Substitutions in a minibinder against Slashvirus dUTPase

The target is the dUTPase of Slashvirus, with the sequence: MKLEELFALQSQLDEHIIKTKGLTKSQQMTDKKVIAFKVEFGEFLNEVKDFKFWSNKPMSEKEVVLEEFVDGIHFLLTVSLDRQYDRWIKEVEGEYYVKTKTLDQLSMEVFNNRLTSAGEVTDAFEMMLAIAHKLGFSEEDILAAYDRKNGINHDRQDQGY

The starting binder has the sequence: QRLEDFNPRTIPISLVRRFFIYLAERYGDSDPEAAAYFEAILSAPSEEEARSTAAEFFEELPLPDREELLRRALLQ

Folding the sequences together gives this model.
């Protein structure tokens, strides 16, 4: 998956939020984005439901799961932009980690990832894509969900929410 | 993974990219010629072009430096 267009779209959203909210970029703001990523990843797993061994409930509808997934992707993109990792992170894929790690291993490693280097953020992207592949989501599904969510977020900021 | 097992032409492309992302973060601001190699590899239009350029660059490193960088970038 090539990231150049996703970074361009995310950069436009980030500048719009900063301008609309009168914000100043800071390391503390980026740290909050890392926290937000972990929260969104947890909500994604709550819709996947695989870890809920005590429940017979199936995974939520594909569109619901994809929405939570792309909320996590937004935060990886914005953390990368804040730290200028987009200079080096150009293309990512899930193929290596889908073959080498289980869903549980991927989930634990994404939670444990500090997101403090371009290498760590690349791993987070690729492990999330590996999870998506195990769930039967295509790159086209992910890109379509990102575009829809990005349009929603942009509209919300224009309205002052 | 051992040095003789690390071949940019045959290993998973994710590992090739990870290695050059590590080098790019470490040397990309201080060595413009090396940075040009890293950009060419990481922005290559095809996997074959990325692997070919990576193989050329990687083979020029002394063996001890390759092993150390491999441990830091790819192996835990």

All structures and effects described here are computational, with each outcome decided by a prediction and none by an experiment.

1. E39L improves predicted binding. The glutamate, in the binder's second helix, forms a salt bridge with target R87 and lies against target W88. Leucine gives up the salt bridge and keeps the tryptophan contact. A nonpolar side chain probably suits the indole ring better than a carboxylate, which is costly to withdraw from water, and R87 still has a partner in binder D29. The variant becomes the parent sequence.

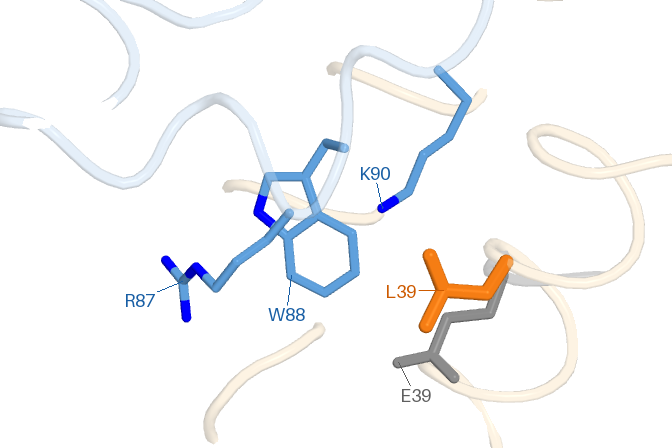
E39L beside target R87, W88 and K90, with the old side chain in gray, the new one in orange and the target's residues in blue. Throughout, dashed lines are the polar contacts of just the one model drawn; only those that persist from model to model count as bonds in the text.

2. With I21V, predicted binding is essentially unchanged. From the binder's first helix, isoleucine reaches target W88, A118 and T122, whereas valine, one carbon smaller, touches only A118. The lost contacts appear to contribute little, and a small branched hydrocarbon seems sufficient here. The parent sequence keeps its isoleucine.

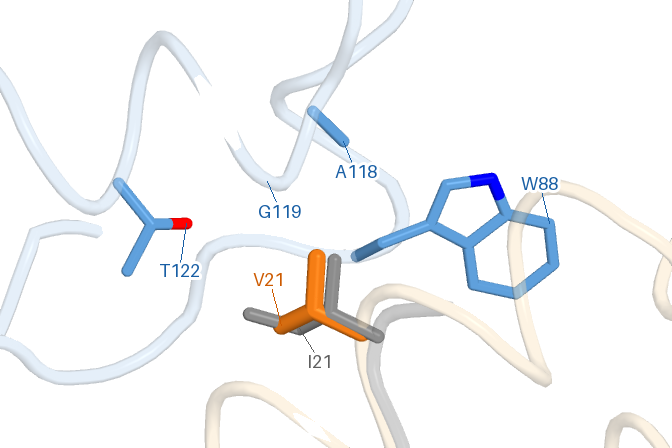
I21V among target W88, A118, G119 and T122.

3. P12Y+A24Q greatly reduces predicted binding. In the parent sequence, the binder's loop residue P12 rests on target Y96, and A24 in the first helix rests on target W88. The variant cannot be placed reliably on the target, so its contacts are unknown. Either larger side chain might crowd its aromatic neighbor, and losing proline could also loosen the loop. Neither substitution is kept.

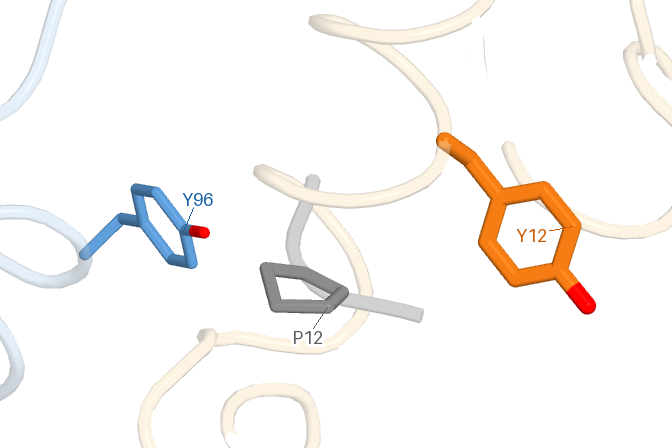
P12Y near target Y96, with the variant laid onto the parent's pose.

4. For L15F+I21Y, predicted binding is sharply reduced. Both positions lie in the binder's first helix, where L15 meets target Y96 and I21 sits among target W88, A118 and T122. No dependable arrangement of the complex emerges. Aromatic rings may be too wide for spaces that hold aliphatic side chains, though the pair does not show which substitution is responsible. The parent sequence stands.

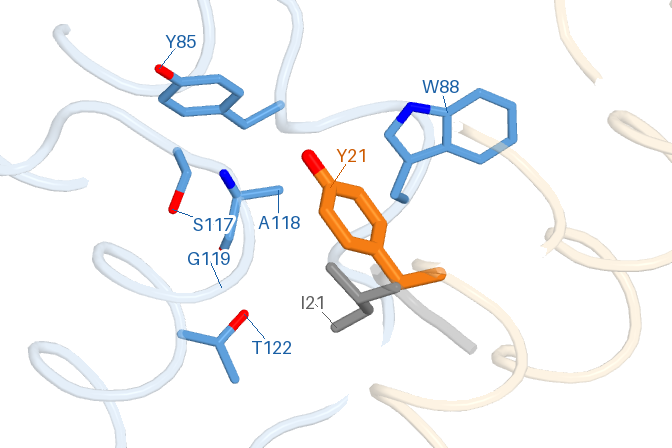
I21Y overlaid on the parent's pose, with target Y85, W88, S117, A118, G119 and T122.

5. E25A+Q76D also leaves predicted binding much reduced, and is set aside. Binder E25, in the first helix, lies along target S117 and A118 and hydrogen bonds to the A118 backbone, which an alanine side chain cannot do. Q76, at the binder's C terminus, has no consistent contact with the target. The loss of E25 is therefore the likelier cause, but the variant's position is uncertain and the two effects are not separated.

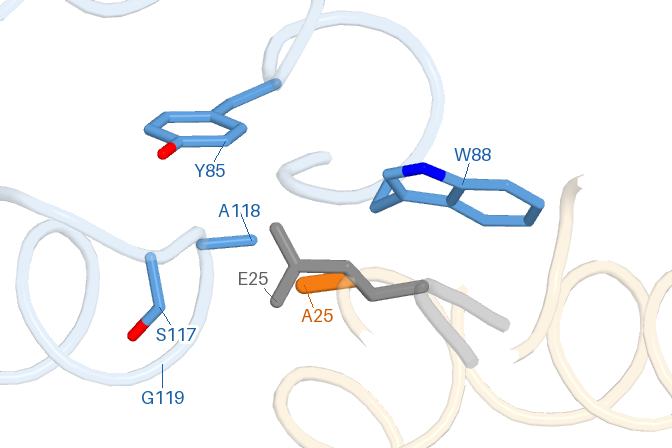
E25A near target Y85, W88, S117, A118 and G119.

6. Predicted binding is reduced by S14R. The serine, early in the binder's first helix, hydrogen bonds to target E126. Arginine does more locally: it lies against target Y96 and Y97, hydrogen bonds to Y97, and forms salt bridges with target D123 and E126. However, binder P12 and L15 lose Y96, and binder I21 loses target T122. The long side chain seems to gain its contacts by displacing its neighbors, so that good charge pairing makes a poor trade overall. Serine is retained.

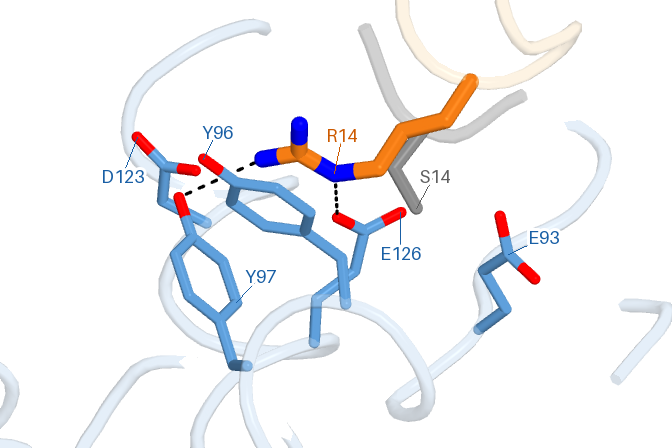
S14R with target E93, Y96, Y97, D123 and E126.

7. L15M+E25R produces a large reduction in predicted binding, with no trustworthy placement of the binder. Methionine is a more flexible replacement for the leucine that meets target Y96. Arginine at position 25 is the more drastic change, since it reverses the charge and cannot accept a hydrogen bond from the backbone of target A118. That suggests a cause without establishing it, and both substitutions are dropped.

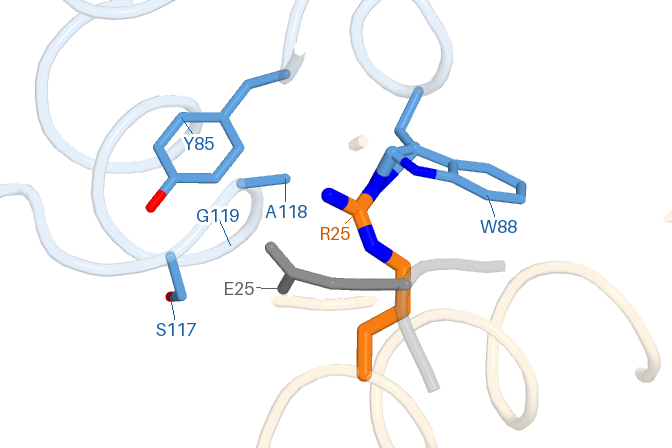
E25R alongside target Y85, W88, S117, A118 and G119.

8. D29W alone greatly reduces predicted binding. The aspartate belongs to the binder's first helix and forms a salt bridge with target R87, whose pairing with binder position 39 is already gone. Tryptophan removes the charge and adds a bulky ring system, and the complex is no longer modelled with confidence. Either the lost pairing or the added volume could account for this. The parent sequence keeps D29.

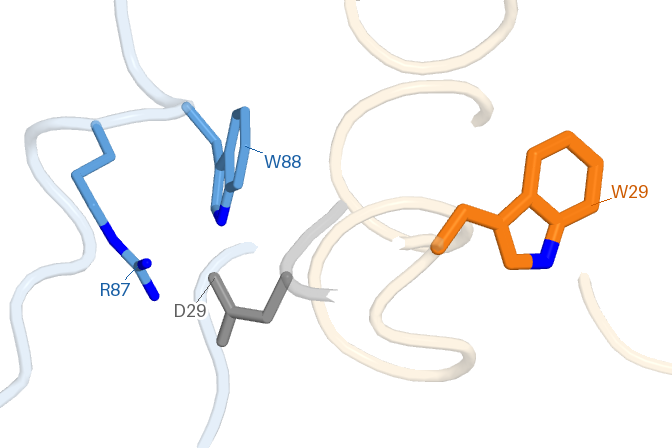
D29W beside target R87 and W88, shown on the parent's pose.

9. With A24P+L42S, predicted binding is severely reduced and the binder's location is unresolved. Both original residues touch target W88, A24 from the first helix and L42 from the second. Proline lacks the backbone NH needed for helical hydrogen bonding, while serine offers little nonpolar surface to the indole. Each is a plausible liability, and neither is carried forward.

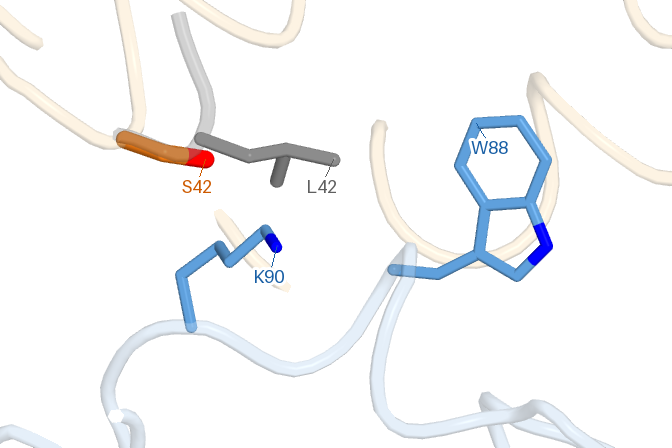
L42S near target W88 and K90.

10. R18Y strongly reduces predicted binding. From the binder's first helix, R18 lies over target G119 and forms a salt bridge with target D123, both on a helix. Tyrosine touches the same residues but brings no positive charge to the aspartate. Since contact persists while the salt bridge disappears, charge pairing appears to be what this position supplies. Arginine stays.

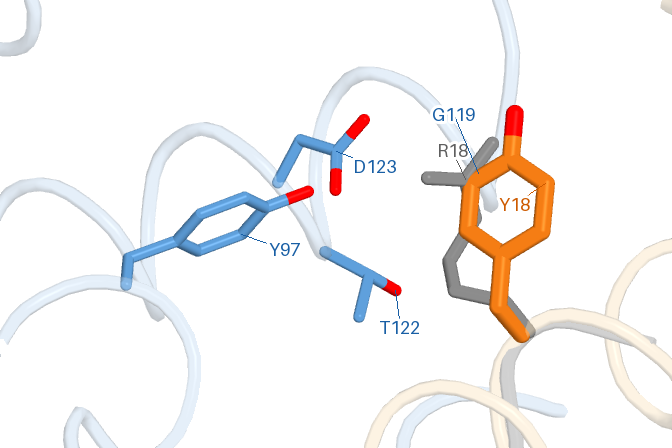
R18Y with target Y97, G119, T122 and D123.

11. Under L15F+L42F, predicted binding is again greatly reduced. The two binder leucines meet target Y96 and W88 respectively, and with phenylalanines in their place no reliable complex is obtained. Both positions remain hydrophobic, so shape or size is the more likely problem. L15F also occurs in variant 4, but always with a second substitution, and cannot be blamed individually. The leucines are kept.

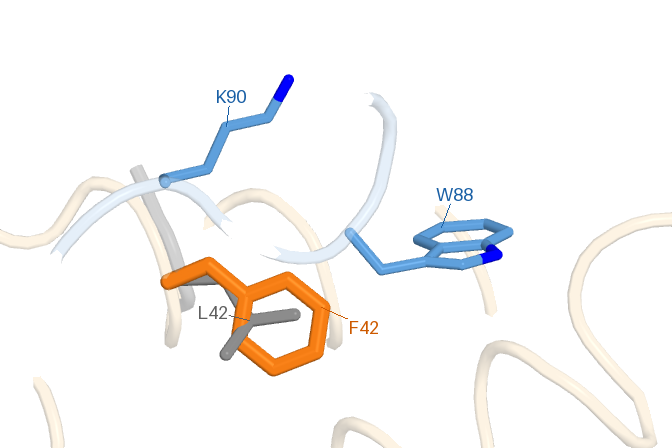
L42F next to target W88 and K90.

12. P12R+R17Y reduces predicted binding by a wide margin. Binder P12 normally touches target Y96, while R17 in the first helix lies against target E91 and forms salt bridges with E91 and E93, both in a loop. Tyrosine cannot balance these acidic residues, and an arginine at position 12 evidently does not compensate. The variant's own contacts cannot be determined, and the parent sequence is retained.

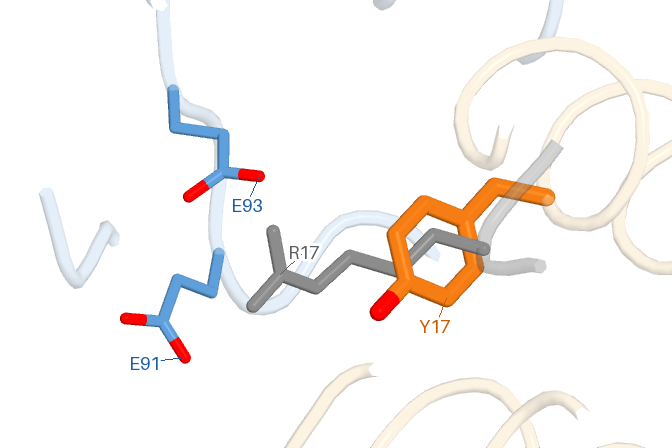
R17Y facing target E91 and E93.

13. Predicted binding is markedly reduced for D29Y+L42Q, which has no well-defined position on the target. Tyrosine removes the charge that pairs with target R87, as tryptophan does in variant 8. Glutamine puts a polar amide where leucine meets target W88. Either could weaken the binder's modelled hold on these adjacent residues, and the variant is discarded.

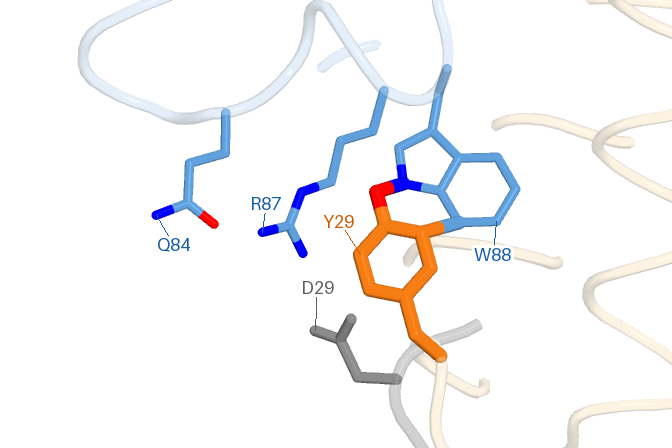
D29Y near target Q84, R87 and W88.

14. E25R+A35R leads to heavily reduced predicted binding and an uncertain docking arrangement. Binder A35, in the second helix, only grazes target W88, and arginine there adds bulk and positive charge to the region around target R87. E25R again removes the acceptor for the backbone of target A118. Every variant lacking E25 fares badly, which points to that residue, although each carries another substitution. The parent sequence is unaltered.

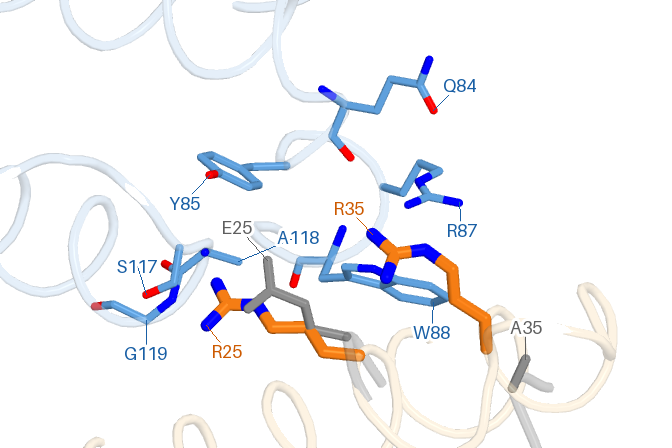
E25R+A35R laid onto the parent's pose, with target Q84, Y85, R87, W88, S117, A118 and G119.

15. R17H by itself greatly reduces predicted binding, and the binder can no longer be positioned with confidence. Histidine is shorter than arginine and mostly uncharged at neutral pH, making it a poor partner for target E91 and E93. This single substitution supports the reading of variant 12, that the acidic loop favors a long, positively charged side chain. R17 remains.

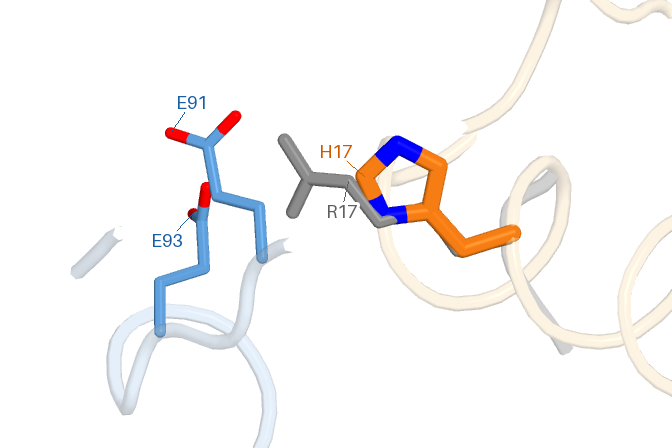
R17H by target E91 and E93, with the variant superimposed on the parent's pose.

16. With L42Q alone, predicted binding is substantially reduced. Glutamine trades leucine's nonpolar contact with target W88 for contact with target K90 and hydrogen bonds to the backbone of W88, K90 and E91. Elsewhere, binder E25 gains contact with W88, but binder S14 loses its hydrogen bond to target E126, and binder R17 loses both its contact and its salt bridge with E91. The new hydrogen bonds apparently accompany a shift that costs more than they return. L42Q could thus be enough to explain variant 13, and it is not adopted.

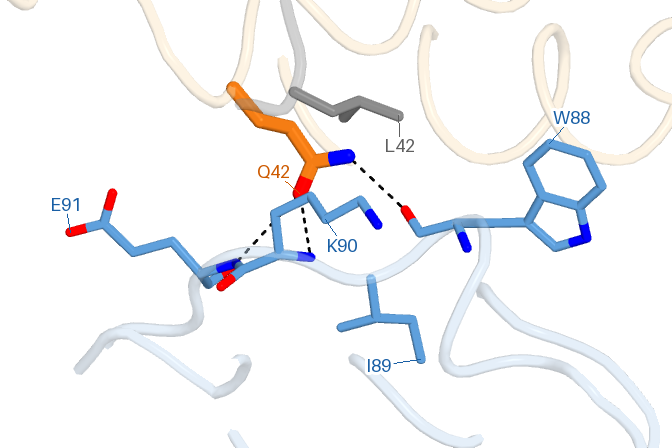
L42Q with target W88, I89, K90 and E91.

17. A24G+F58L improves predicted binding. Without alanine's methyl group, binder position 24 makes only marginal contact with target W88. Position 58, in the binder's third helix, has no lasting target contact as either phenylalanine or leucine. The contacts do not explain the gain. Glycine might give W88 more room, or leucine might adjust the binder's own packing, but neither is tested alone. Both enter the parent sequence.

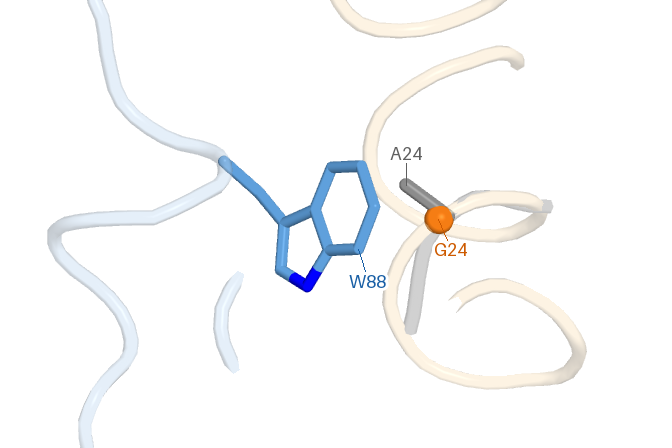
A24G beside target W88.

The best design carries A24G+E39L+F58L. Its interface is modelled with confidence, and its predicted binding is greatly improved over that of the starting binder.

Its sequence is: QRLEDFNPRTIPISLVRRFFIYLGERYGDSDPEAAAYFLAILSAPSEEEARSTAAEFLEELPLPDREELLRRALLQ

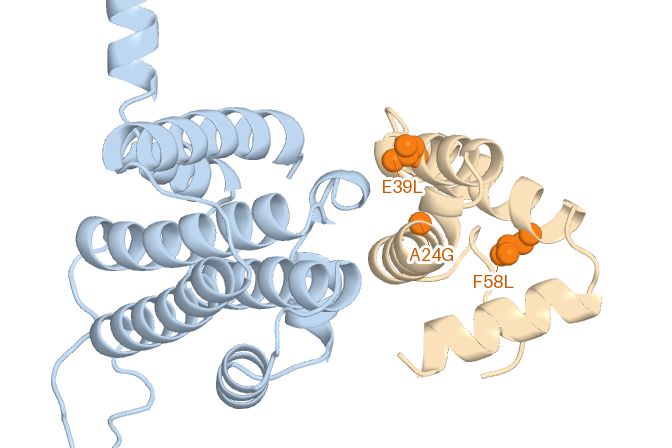
The whole final complex, with the target in pale blue, the binder in pale orange and the side chains that differ from the start as orange spheres.

On this target, the predictions favor aliphatic side chains around W88 combined with specific charge pairs. Leucines at binder positions 39 and 42 cover the tryptophan, with isoleucine at 21 alongside, where valine does about as well. Arginine is favored at binder position 17 for target E91 and E93 and at 18 for target D123, and aspartate at 29 for target R87. The small binder residue S14 hydrogen bonds to target E126 while leaving P12 and L15 against target Y96. Binder E25 appears to matter as an acceptor for the target's A118 backbone, and position 24 seems best kept very small, though the evidence for positions 12, 15, 24 and 25 comes only from paired substitutions.

The predictions disfavor neutral replacements for R17, R18 or D29, a polar residue at 42, and new aromatic bulk along the interface. They also caution against judging a substitution by its local contacts: S14R and L42Q add polar interactions, yet each disturbs contacts elsewhere and reduces predicted binding.